The starting design was an 82-residue minibinder set against acylphosphatase from a Verrucomicrobiales bacterium. Every structure and effect described here was computed, not measured.

Target: MTKRIHVYFSGHVQGIGFRYSVKQLSLEFEVTGWVKNLPDGRVEMVAEGVNSELEAFQSAIPDAGLRRFIHKTDSNWSQGTGEFKGFEIVR

Starting design: MSEFEEAVEYLRRRIPKMRSPELRERIERRIARVRHALEVMREALAEEGLDGEEPIAALEAGAAGRLYKRYLQIVAEHRRRQ

A model of the two together, with the target as the first chain:
């Protein structure tokens, strides 16, 4: 069953290759969705997949060299729609 | 042999001993995804001229670690569903 996570990353998360790192990491997981910079300085991500893949993907992000830049992570779970084909950086 | 390929060899010795075809397929699919991601990252480093011995070794070690960690999670998840 496809689930969705909607995640906001706060901290020094823009201008450091954060979105690129997340996009590249997503290739290792069975997830779809997107990641983008917000005008308020946060990074926003939406990802869909089975629950265990999403949990594994989300937990891997800090360990991809990003932990020291992340001050806060807010995430919310919901039902997935299956609307995404791949995982992309949105501008 | 790279650290990533060593991890793959370790897993591939264990996969045929797993009784669940679904579990075997799931782990093989994971190996393939991590290998693909690693290839993409190698090409990106090469295009930037950043593909020296040390950066490549670090990339491969990271992929190996993530592969092994996910393998353990998949096995544990499968056991919980039994």
């Amino acid at each position: 069953m496809t689930k969705r996570i909607h995640v906001y990353f706060s901290g020094h998360v823009q201008g450091i290759g954060f979105r690129y790192s997340v996009k590249q990491l997503s290739l290792e997981f069975e997830v779809t969705g997107w990641v983008k910079n917000l005008p308020d300085g946060r990074v926003e991500m939406v990802a869909e997949g089975v629950n265990s893949e999403l949990e594994a993907f989300q937990s891997a992000i800090p360990d991809a060299g990003l932990r020291r830049f992340i001050h806060k992570t807010d995430s919310n779970w919901s039902q997935g729609t299956g609307e995404f084909k791949g995982f992309e950086i949105v501008r | 042999m790279s650290e990533f390929e060593e991890a793959v060899e370790y897993l591939r010795r264990r996969i045929p001993k797993m009784r669940s075809p679904e579990l075997r397929e799931r782990i093989e699919r994971r190996i393939a995804r991590v290998r693909h991601a690693l290839e993409v990252m190698r090409e990106a480093l090469a295009e930037e001229g950043l593909d020296g011995e040390e950066p490549i070794a670090a990339l491969e070690a990271g992929a190996a670690g993530r592969l092994y960690k996910r393998y353990l999670q998949i096995v544990a998840e499968h056991r919980r569903r039994q």

The binder's helix 2 lay along the target's helical Gln24, Leu27 and Glu28 and the adjoining loop at Phe29 and Glu30. From helix 3, Arg66, Lys69 and Arg70 formed salt bridges with the target's Glu28, Asp63 and Glu53, respectively. Each design added mutations to the working design, meaning the best binder so far.

## Design 1

Alanine 37 to tyrosine came with proline 55 to arginine. Ala37, in helix 2, had packed against the target's Leu27 and Glu28; Pro55, in helix 3, had no steady contact. The pair shifted predicted binding favorably and was kept.

Tyr37 lay against the target's Gln24 and Leu25, while Arg55 stayed off the interface. The binder's His36, Val40 and Ala44 gained packing, though some contacts, including Lys69's salt bridge, disappeared. The ring may have filled space alanine could not, but removing a helix proline could also have helped.

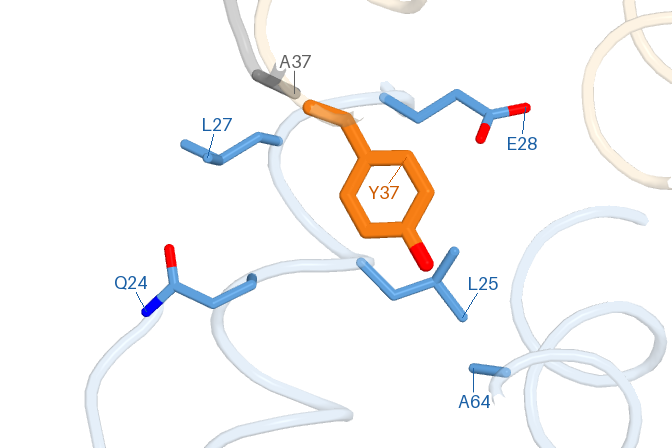
Alanine 37 to tyrosine near target Gln24 and Leu25, with the old side chain gray, the new orange and target residues blue. The close-ups each come from a single predicted structure, whose polar contacts are dashed; the text goes by what most predictions agree on, which may be fewer bonds.

## Design 2

This design combined tyrosine 37 to tryptophan, alanine 44 to leucine and arginine 70 to methionine. The originals had touched the target's Gln24 and Leu25, Tyr20, and Ser52 and Glu53, respectively. The working design was by far the better predicted binder.

The variant had no reliable pose. Crowding along helix 2 or losing Arg70's salt bridge could have been responsible.

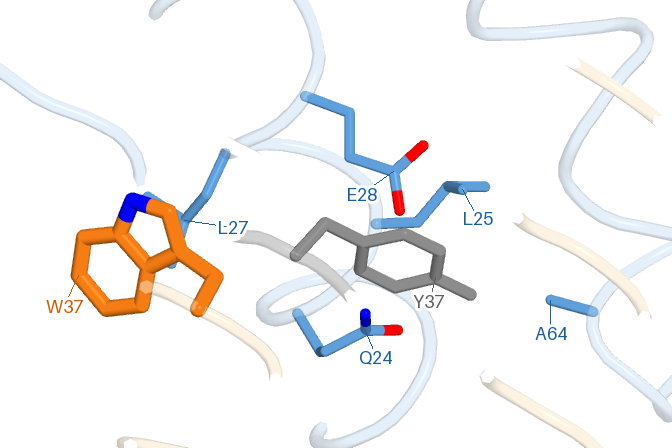
Tyrosine 37 to tryptophan near target Gln24 and Leu25.

## Design 3

Valine 40 to tryptophan joined leucine 59 to phenylalanine and glutamine 73 to asparagine. Val40 had packed against the target's Gln24 and Leu27, and Leu59, in helix 3, against its Ala64; Gln73 had no lasting contact. Together they hurt predicted binding badly.

The binder could not be placed confidently. Perhaps two new rings were too much to accommodate.

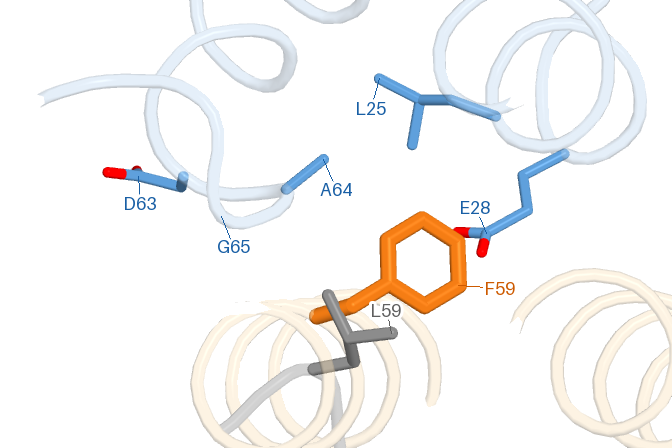
Leucine 59 to phenylalanine near target Asp63 and Ala64.

## Design 4

The mutations were arginine 26 to lysine, histidine 36 to leucine and valine 40 to phenylalanine. Arg26 had no steady partner, while His36 and Val40 shared the target's Leu27. This variant was predicted to bind much worse.

Its position was uncertain. Reshaping both side chains around Leu27 may have spoiled their fit.

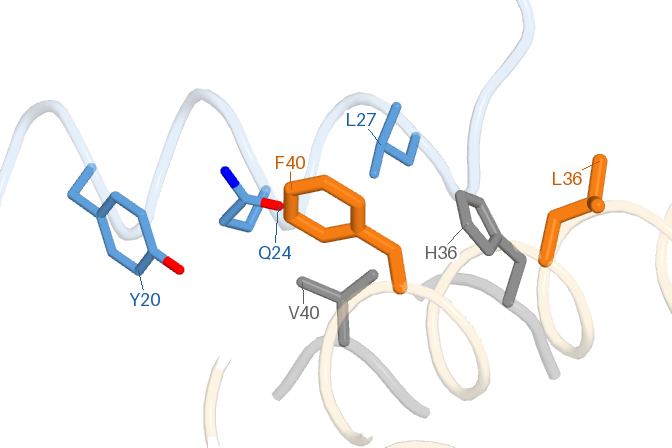
Valine 40 to phenylalanine and histidine 36 to leucine near target Gln24 and Leu27.

## Design 5

Helix 2 received arginine 30 to glutamine, glutamate 39 to alanine and methionine 41 to serine. Arg30 had bonded to the target's Glu53 and Glu28 backbone, Met41 had packed against its Gln24, and Glu39 had no stable contact. These pushed predicted binding sharply downward.

Gln30 kept the backbone hydrogen bond but lost the salt bridge, and Ser41 only grazed Gln24. The binder's Arg26 picked up Glu53, but positions 37, 40 and 44 lost packing, which new charge pairs apparently could not replace.

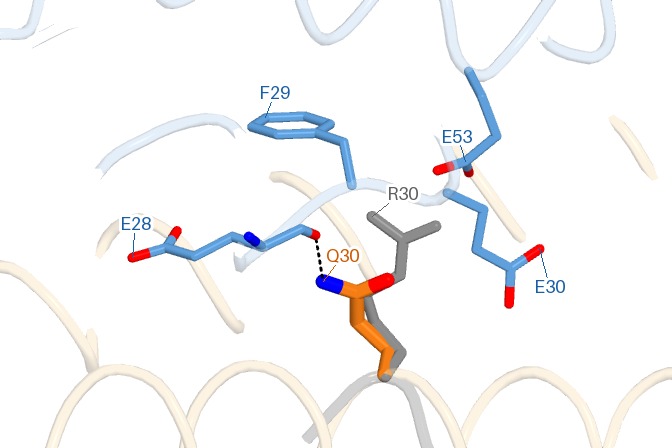
Arginine 30 to glutamine near target Glu28 and Glu53.

## Design 6

Alanine 32 to glutamate, in helix 2, accompanied glutamate 54 to alanine and glycine 62 to alanine, in helix 3. None of the originals had touched the target consistently. The trio shifted predicted binding favorably, giving a new working design.

Only Ala62 reached the target, brushing Asp63, so contacts explained little. Alanine favors helices more than glycine does and may have steadied helix 3, though its effect was not isolated.

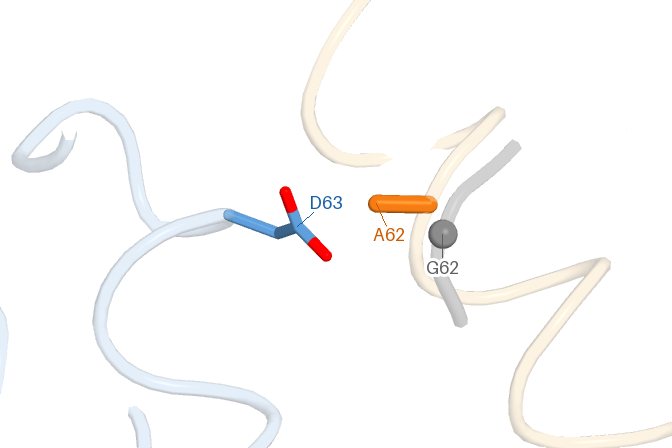
Glycine 62 to alanine near target Asp63.

## Design 7

Histidine 36 to phenylalanine, tyrosine 37 to tryptophan and valine 40 to tyrosine altered the patch covering the target's Gln24, Leu25 and Leu27. Of the two, the working design was expected to bind far better.

No dependable pose emerged. Three enlarged neighbors may have held the helices apart.

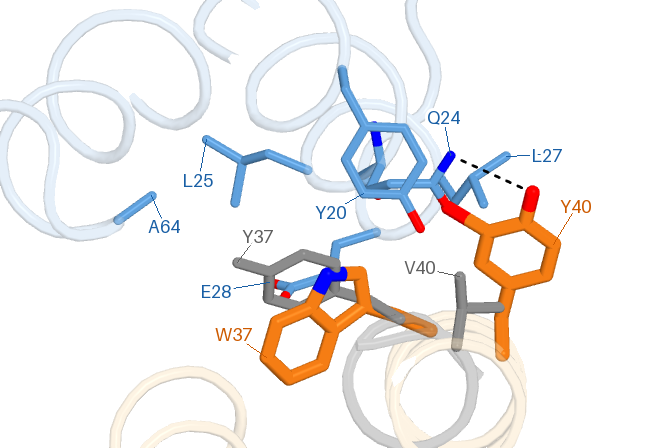
Tyrosine 37 to tryptophan and valine 40 to tyrosine near target Gln24, Leu25 and Leu27.

## Design 8

Arginine 29 to asparagine and arginine 33 to methionine joined valine 40 to tyrosine. On the target, Arg29 had grazed Glu30, Arg33 had hydrogen-bonded to the Leu27 and Phe29 backbone while packing against Glu28 and Glu30, and Val40 had touched Gln24 and Leu27. The combination hurt predicted binding.

Asn29 and Tyr40 kept their predecessors' contacts, so a ring could fit at position 40. Met33 packed against the target's Glu28 and Phe29, but its side chain cannot donate hydrogen bonds, a likely reason for the decline.

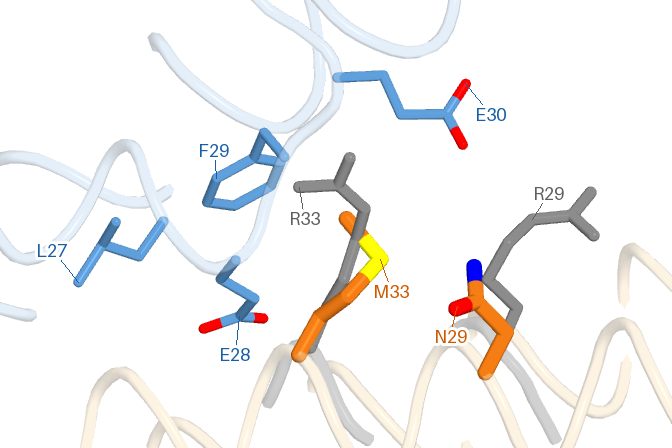
Arginine 33 to methionine and arginine 29 to asparagine near target Leu27, Glu28, Phe29 and Glu30.

## Design 9

Arginine 33 to lysine came with arginine 66 to histidine. Arg33 had held the target's backbone, while Arg66 had paired with its Glu28 and packed against its Ala60. The variant was predicted to bind far worse.

Its placement was unreliable. Lysine lacks arginine's broad hydrogen-bonding head, and histidine is shorter and mostly neutral, so either could have mattered.

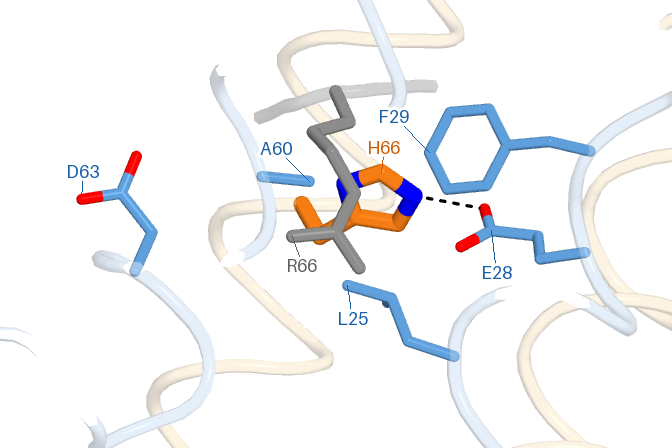
Arginine 66 to histidine near target Glu28 and Ala60.

## Design 10

Tyrosine 37 to phenylalanine and arginine 66 to alanine changed residues touching the target's Gln24 and Leu25, and Glu28 and Ala60, respectively. They pushed predicted binding steeply downward.

No convincing pose remained. Losing the salt bridge was the larger chemical change, but the missing hydroxyl could also have counted.

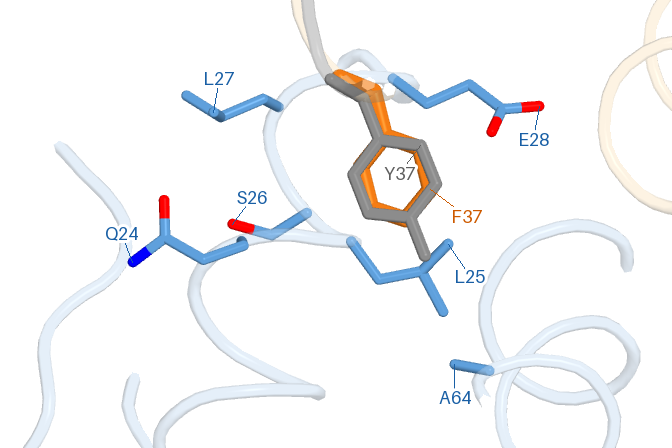
Tyrosine 37 to phenylalanine, laid onto the earlier pose, near target Gln24 and Leu25.

## Design 11

Arginine 33 to glutamine was paired with valine 34 to histidine. Both originals had packed against the target's Glu28, with Arg33 also bonding to nearby backbone. Predicted binding shifted very unfavorably.

The complex was poorly defined. Glutamine may have fallen short of the backbone, or histidine may have crowded Glu28.

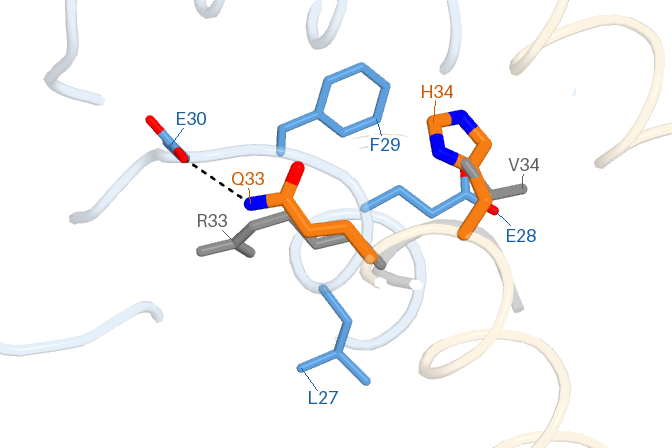
Arginine 33 to glutamine and valine 34 to histidine near target Leu27, Glu28 and Phe29.

## Design 12

Arginine 33 to glutamate accompanied alanine 62 to leucine. Arg33 had rested against the target's Glu28 and Glu30, and Ala62 had brushed its Asp63. The working design was easily the better predicted binder.

The variant found no clear position, plausibly because the two target glutamates repelled the new negative charge.

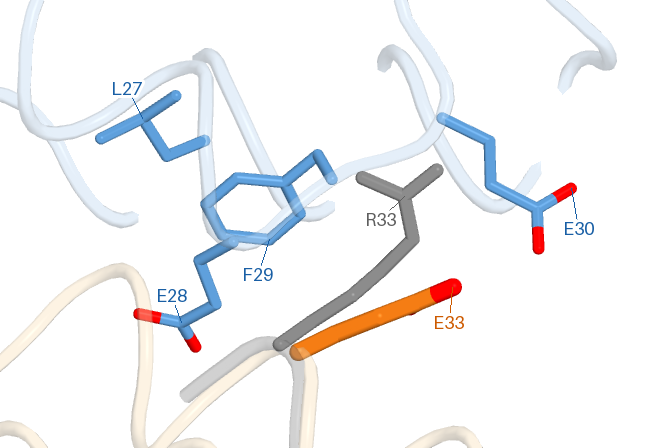
Arginine 33 to glutamate, laid onto the earlier pose, near target Glu28 and Glu30.

## Design 13

This design carried arginine 29 to asparagine, arginine 33 to phenylalanine and methionine 41 to valine. The arginines had met the target around Glu30, and Met41 had packed against its Tyr20 and Gln24. The set greatly hurt predicted binding.

No pose could be trusted. Phenylalanine could not supply Arg33's hydrogen bonds, and valine may have lacked methionine's reach.

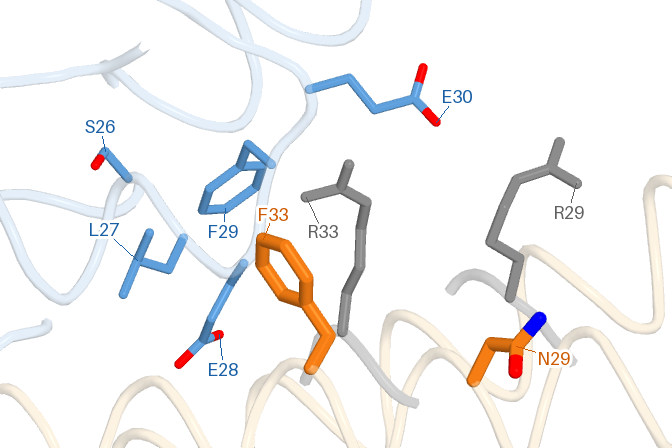
Arginine 33 to phenylalanine and arginine 29 to asparagine near target Phe29 and Glu30.

## Design 14

Arginine 66 to leucine and arginine 70 to leucine replaced helix 3's partners for the target's Glu28 and Glu53. This variant was expected to bind much worse.

It lacked a settled pose, probably because hydrophobic leucines offered those carboxylates neither charge nor hydrogen bonds.

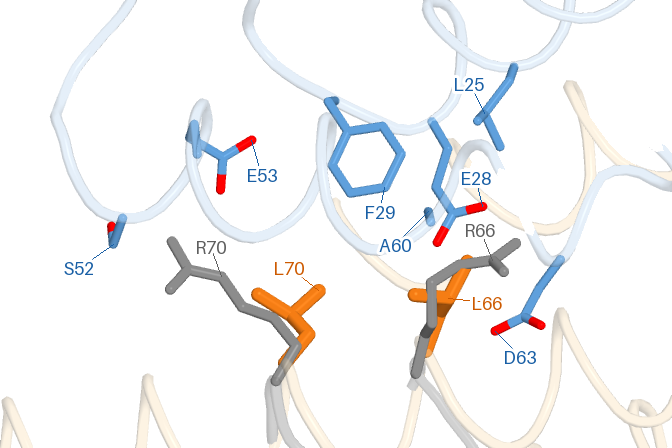
Arginine 66 to leucine and arginine 70 to leucine, laid onto the earlier pose, near target Glu28 and Glu53.

## Design 15

Arginine 30 to glutamine, arginine 33 to glutamate and tyrosine 37 to isoleucine came together. The originals had engaged the target's Glu53, its Leu27 and Phe29 backbone, and its Gln24 and Leu25, respectively. Predicted binding went far downward.

The arrangement was uncertain. Helix 2 had become more negative opposite an acidic surface and had lost a ring, and either could have hurt.

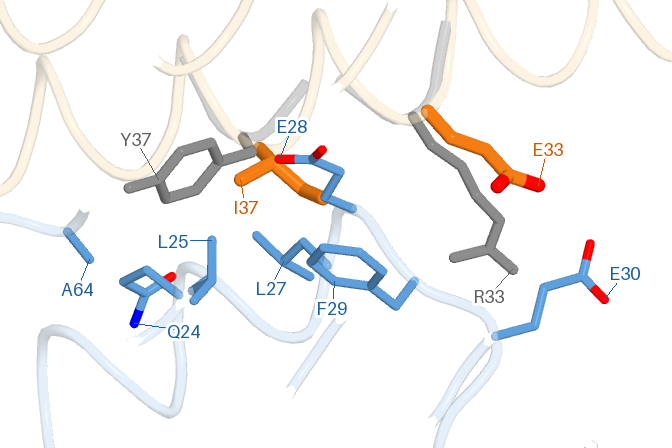
Arginine 33 to glutamate and tyrosine 37 to isoleucine, laid onto the earlier pose, near target Gln24, Glu28 and Glu30.

## Design 16

Arginine 30 to lysine joined tyrosine 37 to isoleucine and alanine 62 to tryptophan. On the target, Arg30 had paired with Glu53, Tyr37 had covered Gln24 and Leu25, and Ala62 had skimmed Asp63. The shift in predicted binding was strongly unfavorable.

No firm pose was found. With charge preserved, altered side-chain shapes were the likelier cause.

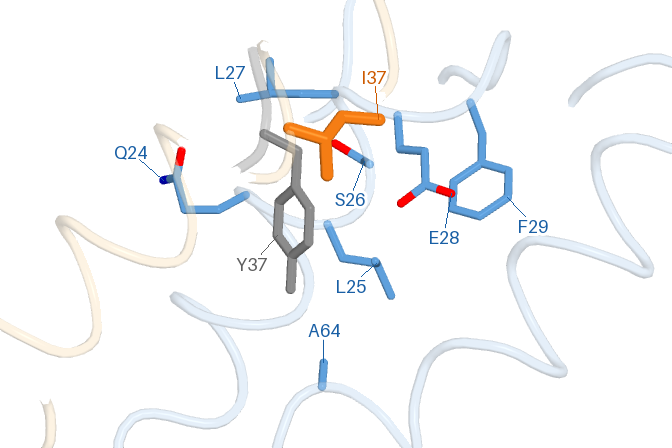
Tyrosine 37 to isoleucine, laid onto the earlier pose, near target Gln24 and Leu25.

## Design 17

Arginine 29 to tyrosine came with arginine 66 to lysine. Arg29 had lightly touched the target's Glu30, while Arg66 had engaged its Glu28 and Ala60. The prediction favored the working design by a wide margin.

The variant's placement was doubtful. Position 66 may need arginine's geometry as well as its charge, although Tyr29 could share the blame.

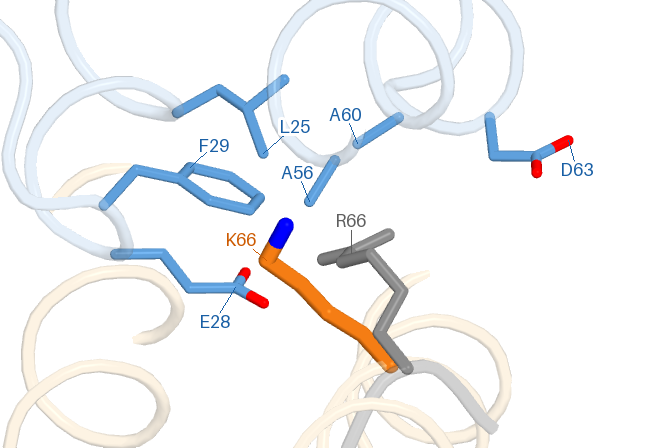
Arginine 66 to lysine, laid onto the earlier pose, near target Glu28 and Ala60.

## Design 18

Arginine 26 to alanine accompanied tyrosine 37 to arginine. Arg26 had no steady contact, and Tyr37 had packed against the target's Gln24 and Leu25. The pair hurt predicted binding severely.

Arg37 kept that packing, extended it to the target's Leu27 and Glu28, and added a Glu28 salt bridge and a Gln24 backbone hydrogen bond. Ala26 stayed clear, while the binder's His36, Val40 and Met41 each lost a contact. Gains at one residue may have cost the helix its broader fit.

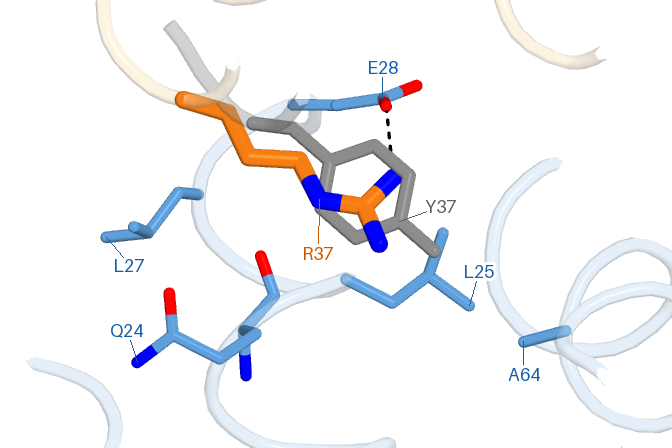
Tyrosine 37 to arginine near target Gln24, Leu25, Leu27 and Glu28.

## What the predictions favored

Design 6 was the overall best, with a confidently modelled interface and far better predicted binding than the start. It carried Tyr37 and Arg55 from design 1, plus Glu32, Ala54 and Ala62.

Final design: MSEFEEAVEYLRRRIPKMRSPELRERIERRIERVRHYLEVMREALAEEGLDGEARIAALEAAAAGRLYKRYLQIVAEHRRRQ

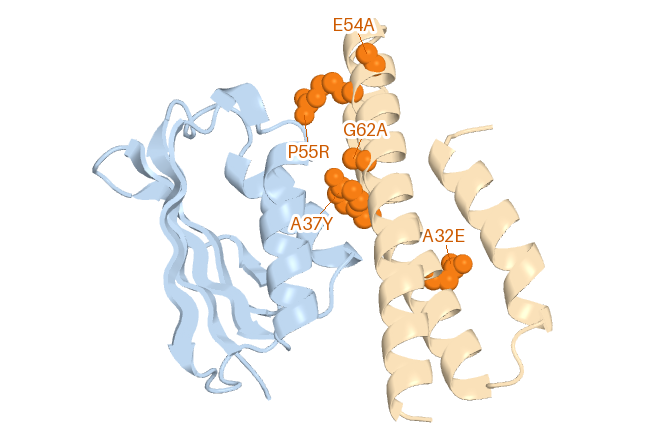
The final complex, with the target pale blue, the binder pale orange and side chains that differ from the start as orange spheres.

Because mutations always came in groups, preferences at single positions remain inferences. The predictions favored arginines facing the target's acidic surface: Arg33 bonding to the Leu27 and Phe29 backbone, Arg66 pairing with Glu28, and Arg30 and Arg70 pairing with Glu53. They also favored continuous packing along the target's helix from Tyr20 to Glu28, supplied by the binder's Tyr37 ring, His36, long Met41 and compact Val34, Val40 and Ala44. In helix 3, Leu59 met the target's Ala64, and small Ala62 sat beside its Asp63.

The predictions argued against neutralizing or reversing those arginines, or even substituting lysine. They also disfavored enlarging several packing residues at once, and gaining contacts at one position at its neighbors' expense.